# A minibinder against a DUF5626 domain-containing protein

The target is a DUF5626 domain-containing protein from Lactobacillaceae, possibly a single domain of it: MFTCGVILFGGVVSASAASFRVSHDVPLSWSASCTIVTSGDHIKNVKDVKTRARMGKITKAYVTHDAVNKVTLHISRKLGIVNYKSGLVAKVSKGKLIVTVI

The starting design is a helical minibinder of 82 residues: LEEVIAALNNFLEVVAEEGGEDLVNEINADLEAVKPSDSRRRYIRVFRKIARKLQRYVKKTGSSKAAQKLSDFLNAFRRFAQ

A model of the two together, with the target as the first chain:
Amino acid sequence: MFTCGVILFGGVVSASAASFRVSHDVPLSWSASCTIVTSGDHIKNVKDVKTRARMGKITKAYVTHDAVNKVTLHISRKLGIVNYKSGLVAKVSKGKLIVTVI
Amino acid sequence: LEEVIAALNNFLEVVAEEGGEDLVNEINADLEAVKPSDSRRRYIRVFRKIARKLQRYVKKTGSSKAAQKLSDFLNAFRRFAQ
């Protein structure tokens, strides 16, 4: 079972290309930004990833494609021997971007 | 602002090396609660709260390294709070 929707109706499939600037700032701790490139509600690429630690240092930053419309930017920080994990989850639905901080 | 953050970084690195990870985590949580839209008075209040915790750590541990970094932090905080 794979299609029971209303998606195919007019014989024309239209997927708008878009580019979303995502940024988040924790003023006393860290910041991150990236550009999310979409076609319709599908995330095609994540580029221009930038991260900054104000407290400690960034040890790792990477993106996972969790679904066709959802990505997570994973950020690891270290302050001395103490490790912190933070991130941004970006989801595109109906042409709109929703960003959640983890 | 950057001066205060740098001094706090230096203090917390000493604490982490001295095995005070609980304090490091506590201060990190205090810092992460501050948002871009918060006022300067909010920042001062948070730094004052942090200052008391740092002073308590130095008094409890007697660490001369931490005491030196505390002095740097208090000087930077005073300048920020002007």

The site has three parts: target residues D25 to W30, including the hydrophobic L28; target R52 to G56, including M55; and a hairpin from target R77 to Y84. The binder meets them mainly with helices 1 and 2, the following loop and part of helix 3. Below, residues not identified as the target's belong to the binder.

All structures and changes in binding are computed predictions, unconfirmed by measurement.

## Helix 1 and the loop after helix 2

The first candidate combines N9D and K35H. N9 lies against target M55 and hydrogen-bonds to the backbone of target R54 and G56, while K35 grazes target P27. Following these mutations, predicted binding is enhanced, and both enter the running best.

D9 keeps its contacts with target M55 and G56 but loses the bond to target R54, and H35 remains peripheral. Elsewhere, I5 reaches target M55 and E32 bonds to target W30. A negative charge may suit the arginines near this target loop, but neither mutation is tested alone.

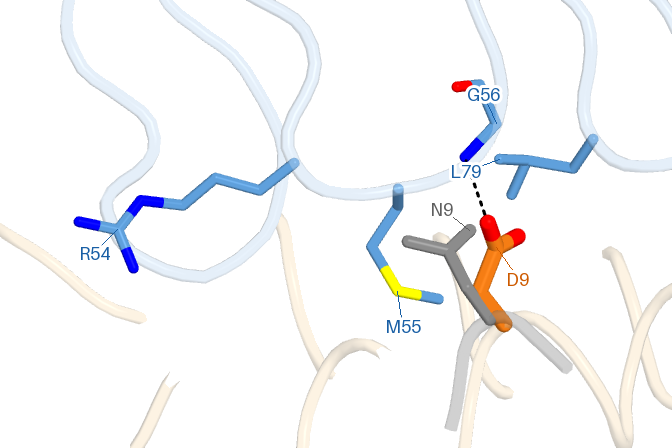
N9D beside target R54, M55 and G56, with the old side chain gray, the new one orange and target residues blue. Only one of the repeated predictions is pictured each time, with dashes for its possible hydrogen bonds; the text follows the consensus of the predictions, so the two can differ.

Next, V34I adds one carbon to a loop valine that rests against target L28. Under this mutation, predicted affinity moves sharply downward, so valine stays. The variant cannot be placed reliably on the target, which leaves crowding as only a guess at the cause.

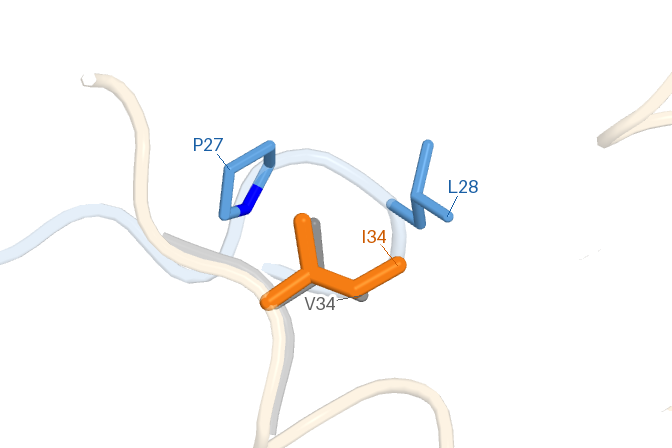
V34I near target P27 and L28.

## Along helices 1 and 2

E2S and N28F come together. E2 forms salt bridges with target R52 and R54, while N28 hydrogen-bonds to target R77 and touches target L79 and Y84. The pair seems to hurt predicted binding and is dropped.

S2 has no lasting contact. F28 meets target M55, L79 and Y84 but makes no hydrogen bond. The lost charge pairing, the bulky ring or both could be responsible.

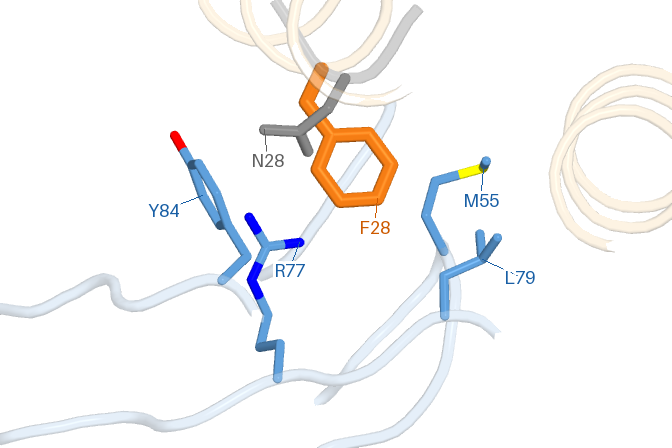
N28F among target M55, R77, L79 and Y84.

V4T changes a helix 1 residue with no persistent target contact. By prediction, it makes the binder superior to the running best, and it is kept. T4, similar in shape but more polar, also stays off the target. L31 gains a contact with target S29, though this does not clearly explain the improvement.

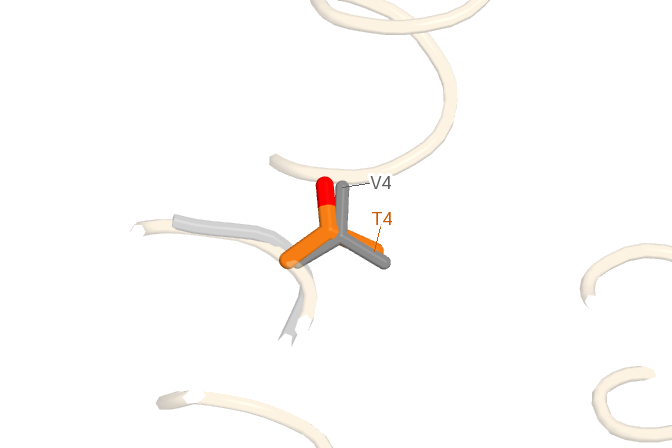
V4T, with no target residue close enough to draw.

L12Y and V24L enlarge two hydrophobic residues: L12 touches target M55, and V24 sits against target L79 and V82. Following this pair, modelled binding is greatly reduced, and neither is retained.

Y12 adds contacts with target L79 and Y84, hydrogen-bonding to the latter. However, L24 loses target L79, and E2 loses its salt bridge to target R52. Larger side chains may gain local contacts while displacing the rest of the interface.

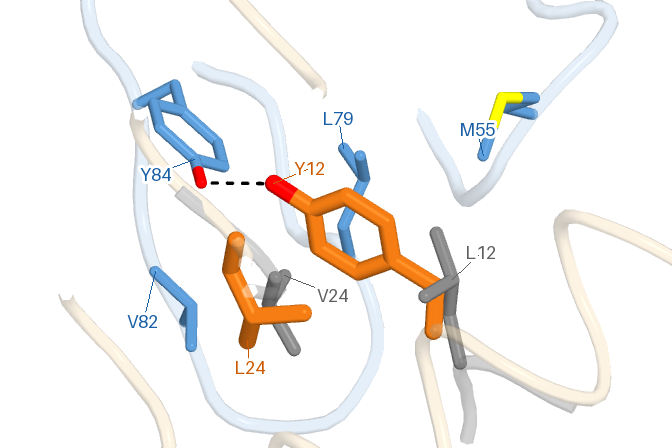
L12Y and V24L with target M55, L79, V82 and Y84.

## Around the target's L28 loop and hairpin

Another candidate pairs L12F, at the contact with target M55, with F47H, where helix 3 meets target L28. Under these mutations, computed affinity falls steeply, and the running best stands.

F12 additionally reaches target L79, and H47 still touches target L28. A ring may be too bulky at position 12, or histidine too polar beside a leucine; their effects cannot be separated here.

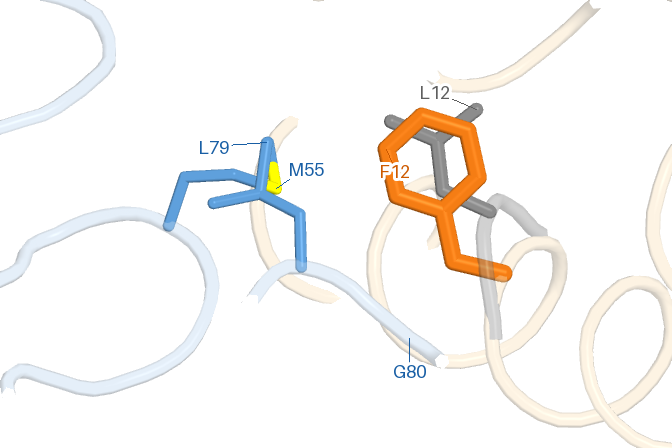
L12F near target M55, L79 and G80.

H35R and P36A alter the binder loop, where H35 brushes target P27 and P36 lies against target D25 and P27. The combination seems to hurt predicted binding badly and is discarded. No dependable bound arrangement emerges. Proline restricts the backbone, so alanine might loosen the loop, although the arginine could also contribute.

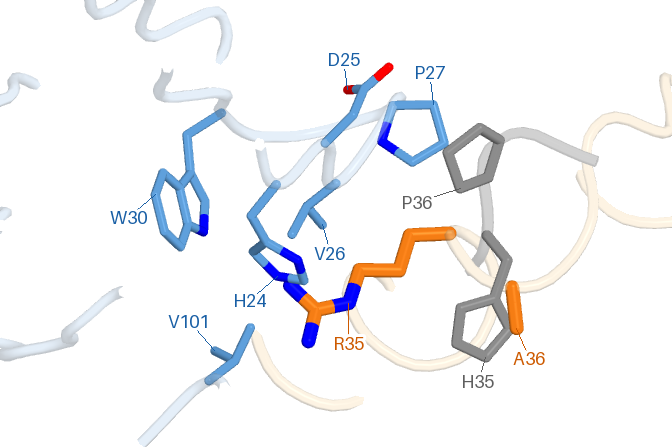
P36A and H35R laid onto the earlier design's pose, near target D25, V26 and P27.

I5G, N25K and N28Y span two helices. I5 touches target L28, R54 and M55, while N25 and N28 hydrogen-bond to target Y84 and R77, respectively. The trio is predicted to make the binder far inferior to the running best and is not adopted.

Its position on the target is uncertain. Glycine removes a hydrophobic side chain and tends to weaken helices, while the other mutations may disturb the fit along the hairpin.

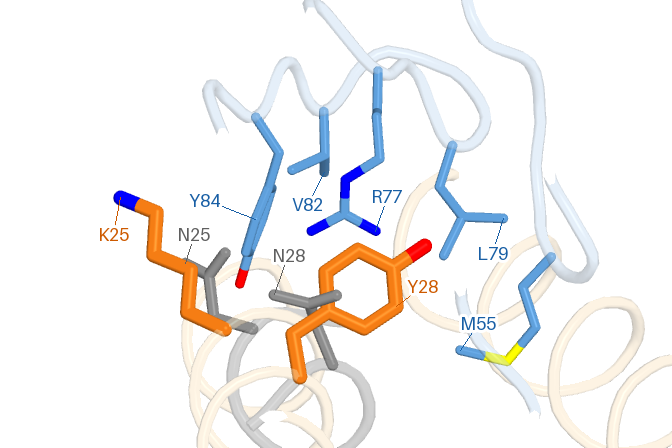
N28Y and N25K with target R77, L79, V82 and Y84.

E21L and E32A each remove a charge from helix 2. E21 touches target V82, and E32 contacts target V26, hydrogen-bonds to target W30 and forms a salt bridge with target R77. Following these mutations, expected binding is much reduced, so both glutamates stay.

The modelled complex is too uncertain to read. Alanine cannot make either polar interaction of E32, a plausible cause, though E21L may share the blame.

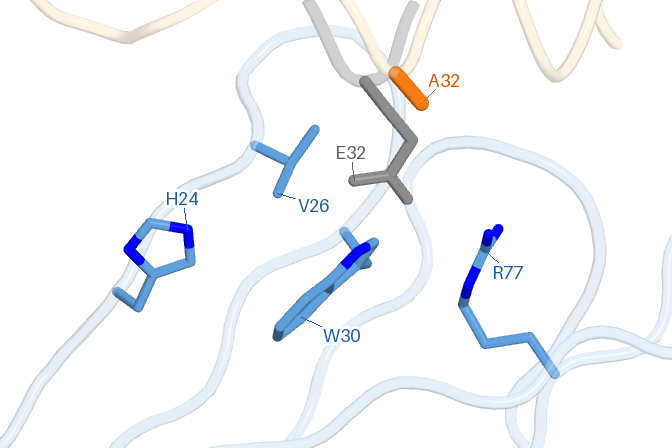
E32A near target V26, W30 and R77.

## Helices 3 and 4 and the central contacts

F80Y adds a hydroxyl to a helix 4 residue that has no stable target contact. Under this mutation, predicted affinity hardly moves, and F80 remains. Y80 does not engage the target either, which probably explains the indifference.

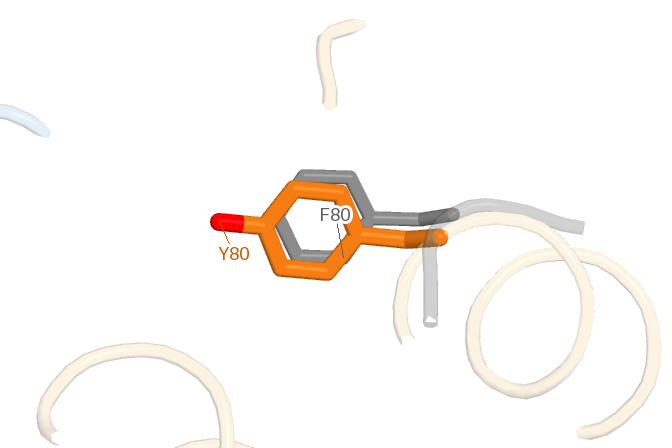
F80Y, with no target residue within drawing range.

Y43L replaces a helix 3 ring that lies against target P27 and L28. It seems to hurt modelled binding and is left behind. L43 only skims target L28, suggesting that the position needs the reach and broad surface of the ring.

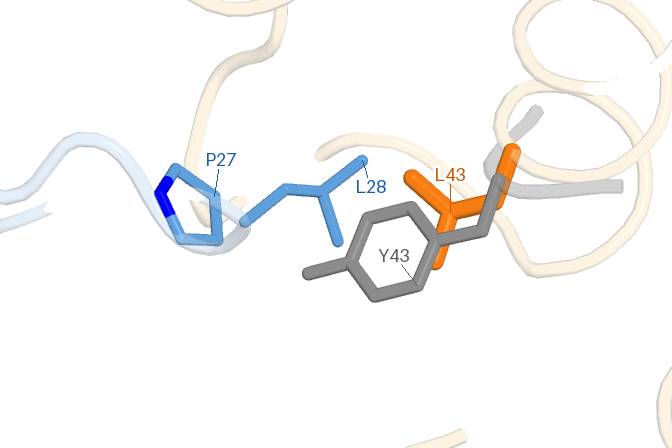
Y43L beside target P27 and L28.

I5V and E32D each remove one carbon. I5 spans target L28, R54 and M55, while E32 engages target V26, W30 and R77. In predicted binding, the pair leaves the binder far below the running best, and it is rejected.

No trustworthy placement is found. Aspartate keeps the charge but may fall short of its partners, and valine may fill its space less well.

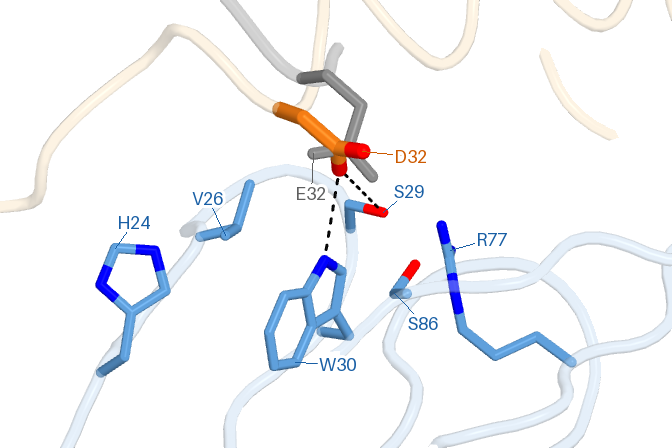
E32D with target V26, S29, W30 and R77.

L54S puts a small polar residue in helix 3, where the leucine has no sustained target contact. Following L54S, computed binding is enhanced, and this candidate becomes the running best. S54 makes no regular contact either, so the interface does not explain the gain.

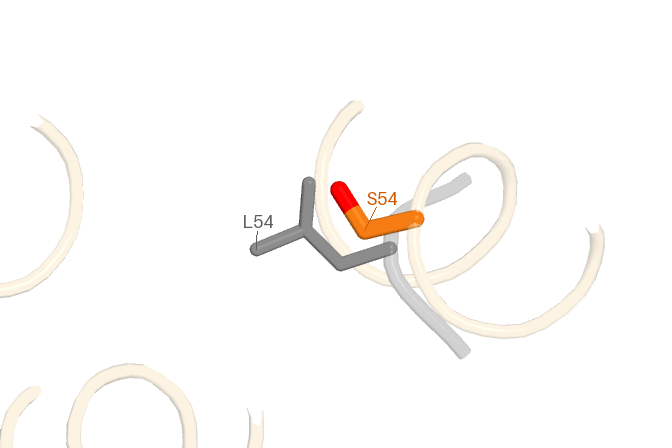
L54S, with no target residue near enough to show.

K59R exchanges one positive residue for another at a helix 3 position that does not engage the target. Under K59R, expected affinity stays about level, and lysine is retained. R59 also finds no partner, so the swap presumably changes little that the target encounters.

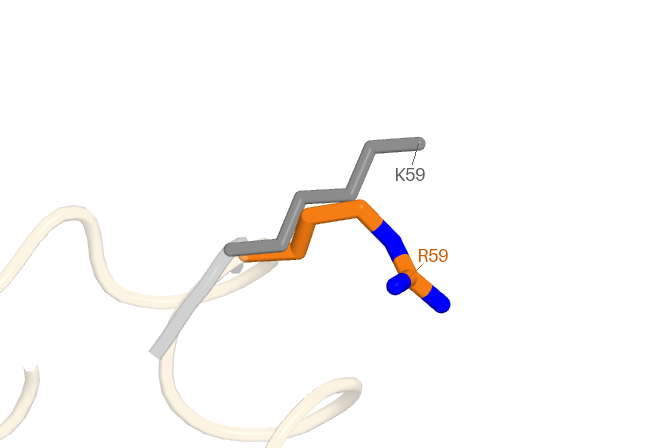
K59R, with no target residue close enough to appear.

## Hydrophobic contacts and the face of helix 2

L1M, I5V and V24A arrive together. L1 touches target L28, I5 meets target L28, R54 and M55, and V24 rests on target L79 and V82. The set seems to hurt predicted binding severely and is dropped.

M1 and V5 keep the same partners. A24 retains a backbone hydrogen bond to target Y84 but loses both hydrophobic contacts. That loss is a possible cause, though no mutation is isolated.

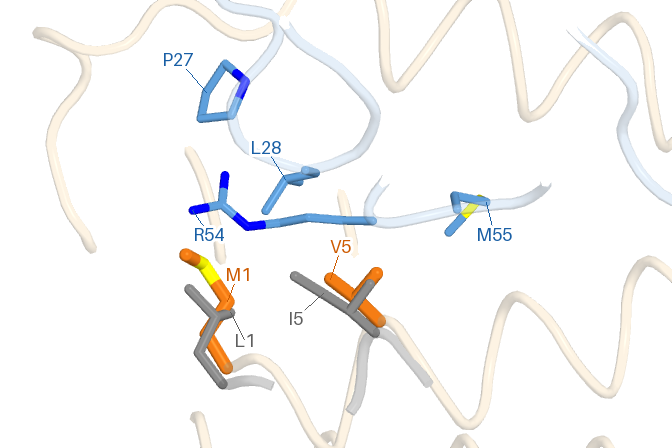
I5V and L1M near target L28, R54 and M55.

V34I is tried on the current running best, where V34 touches target P27 and L28. It is predicted to make the binder far inferior, and valine again stays. This time I34 is seen touching the same residues, so the contacts offer no explanation. Both attempts are consistent with a space too tight for the extra carbon.

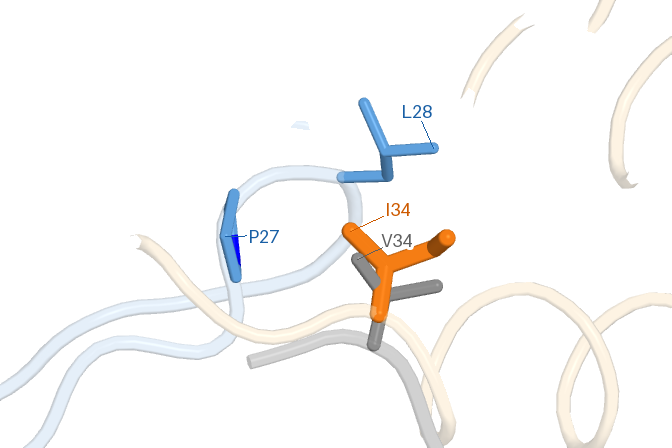
V34I beside target P27 and L28.

E21Y, V24M and N25Y change the surface facing the hairpin. E21 touches target V82, V24 meets target L79 and V82, and N25 hydrogen-bonds to target Y84. Following these mutations, modelled binding is strongly reduced, and none is kept.

Y21 adds target I81, and M24 holds the valine's partners. Y25 lies against target V82 and Y84 without the hydrogen bond, while N28 loses target L79. The combined bulk may keep helix 2 from seating well.

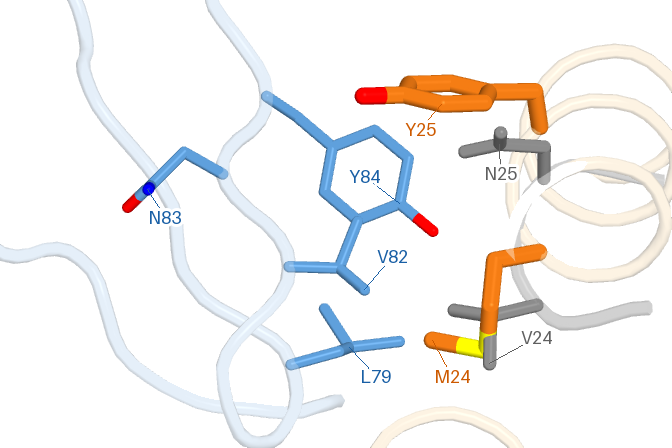
V24M and N25Y with target L79, V82 and Y84.

L1K, I5L and F47L all change residues touching target L28, with I5 also contacting target R54 and M55. Under this set, predicted affinity moves upward, and all three join the running best.

The partners are unchanged, so contacts alone do not account for the gain. The leucines may fit more comfortably, and lysine can offer its hydrocarbon stem while exposing its charge to water. Credit belongs to the set as a whole.

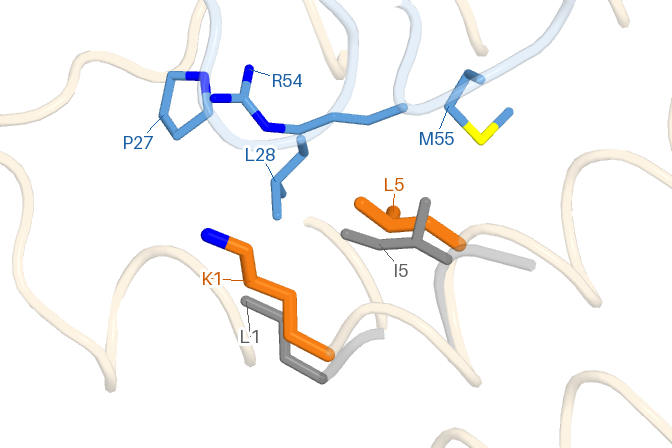
I5L and L1K near target L28, R54 and M55.

N28Y, now alone, replaces the asparagine that hydrogen-bonds to target R77 and touches target L79 and Y84. It seems to hurt computed binding greatly, so N28 stays.

Y28 keeps those interactions, but V24 loses its bond to target Y84, E32 loses target V26, and Y43 loses target L28. New contacts from E32 to target S29 and V46 to target L28 apparently do not compensate. Every candidate with a ring at position 28 fares worse, suggesting that bulk here shifts the neighboring contacts.

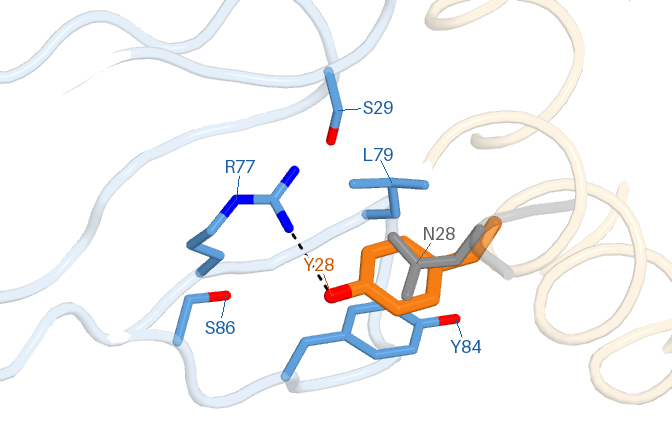
N28Y among target S29, R77, L79 and Y84.

## The whole interface

The overall best design carries L1K, V4T, I5L, N9D, K35H, F47L and L54S, and is predicted to bind far better than the start: KEETLAALDNFLEVVAEEGGEDLVNEINADLEAVHPSDSRRRYIRVLRKIARKSQRYVKKTGSSKAAQKLSDFLNAFRRFAQ

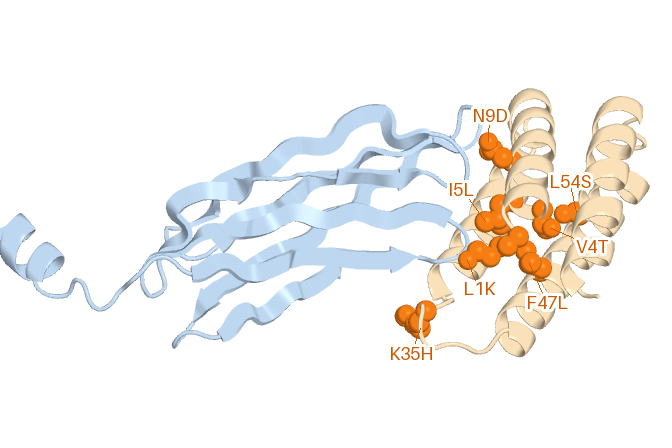
The final complex, with the target pale blue, the binder pale orange and side chains that differ from the start as orange spheres.

The predictions favor a closely fitted hydrophobic surround for target P27, L28 and M55, supplied by binder L5, L8, L31, V34, P36, Y43 and L47. Single mutations support valine at 34 and a large aromatic side chain at 43. Evidence for leucines at 5 and 47, proline at 36 and a compact valine at 24, against target L79 and V82, comes only from combinations.

Around this patch, the favored design is polar. E2 pairs with target R52, D9 bonds to the backbone of target G56, N25 and N28 bond to target Y84 and R77, and the long acidic E32 reaches target W30 and R77. Away from the contacts, T4 and S54 are favored for reasons that remain unclear.

The predictions argue against rings at 28, isoleucine at 34 and leucine at 43. They also disfavor combinations that put a ring at 12, resize 24, or shorten 5 or 32. On this target, side chains of fitting size appear to matter more than additional contacts.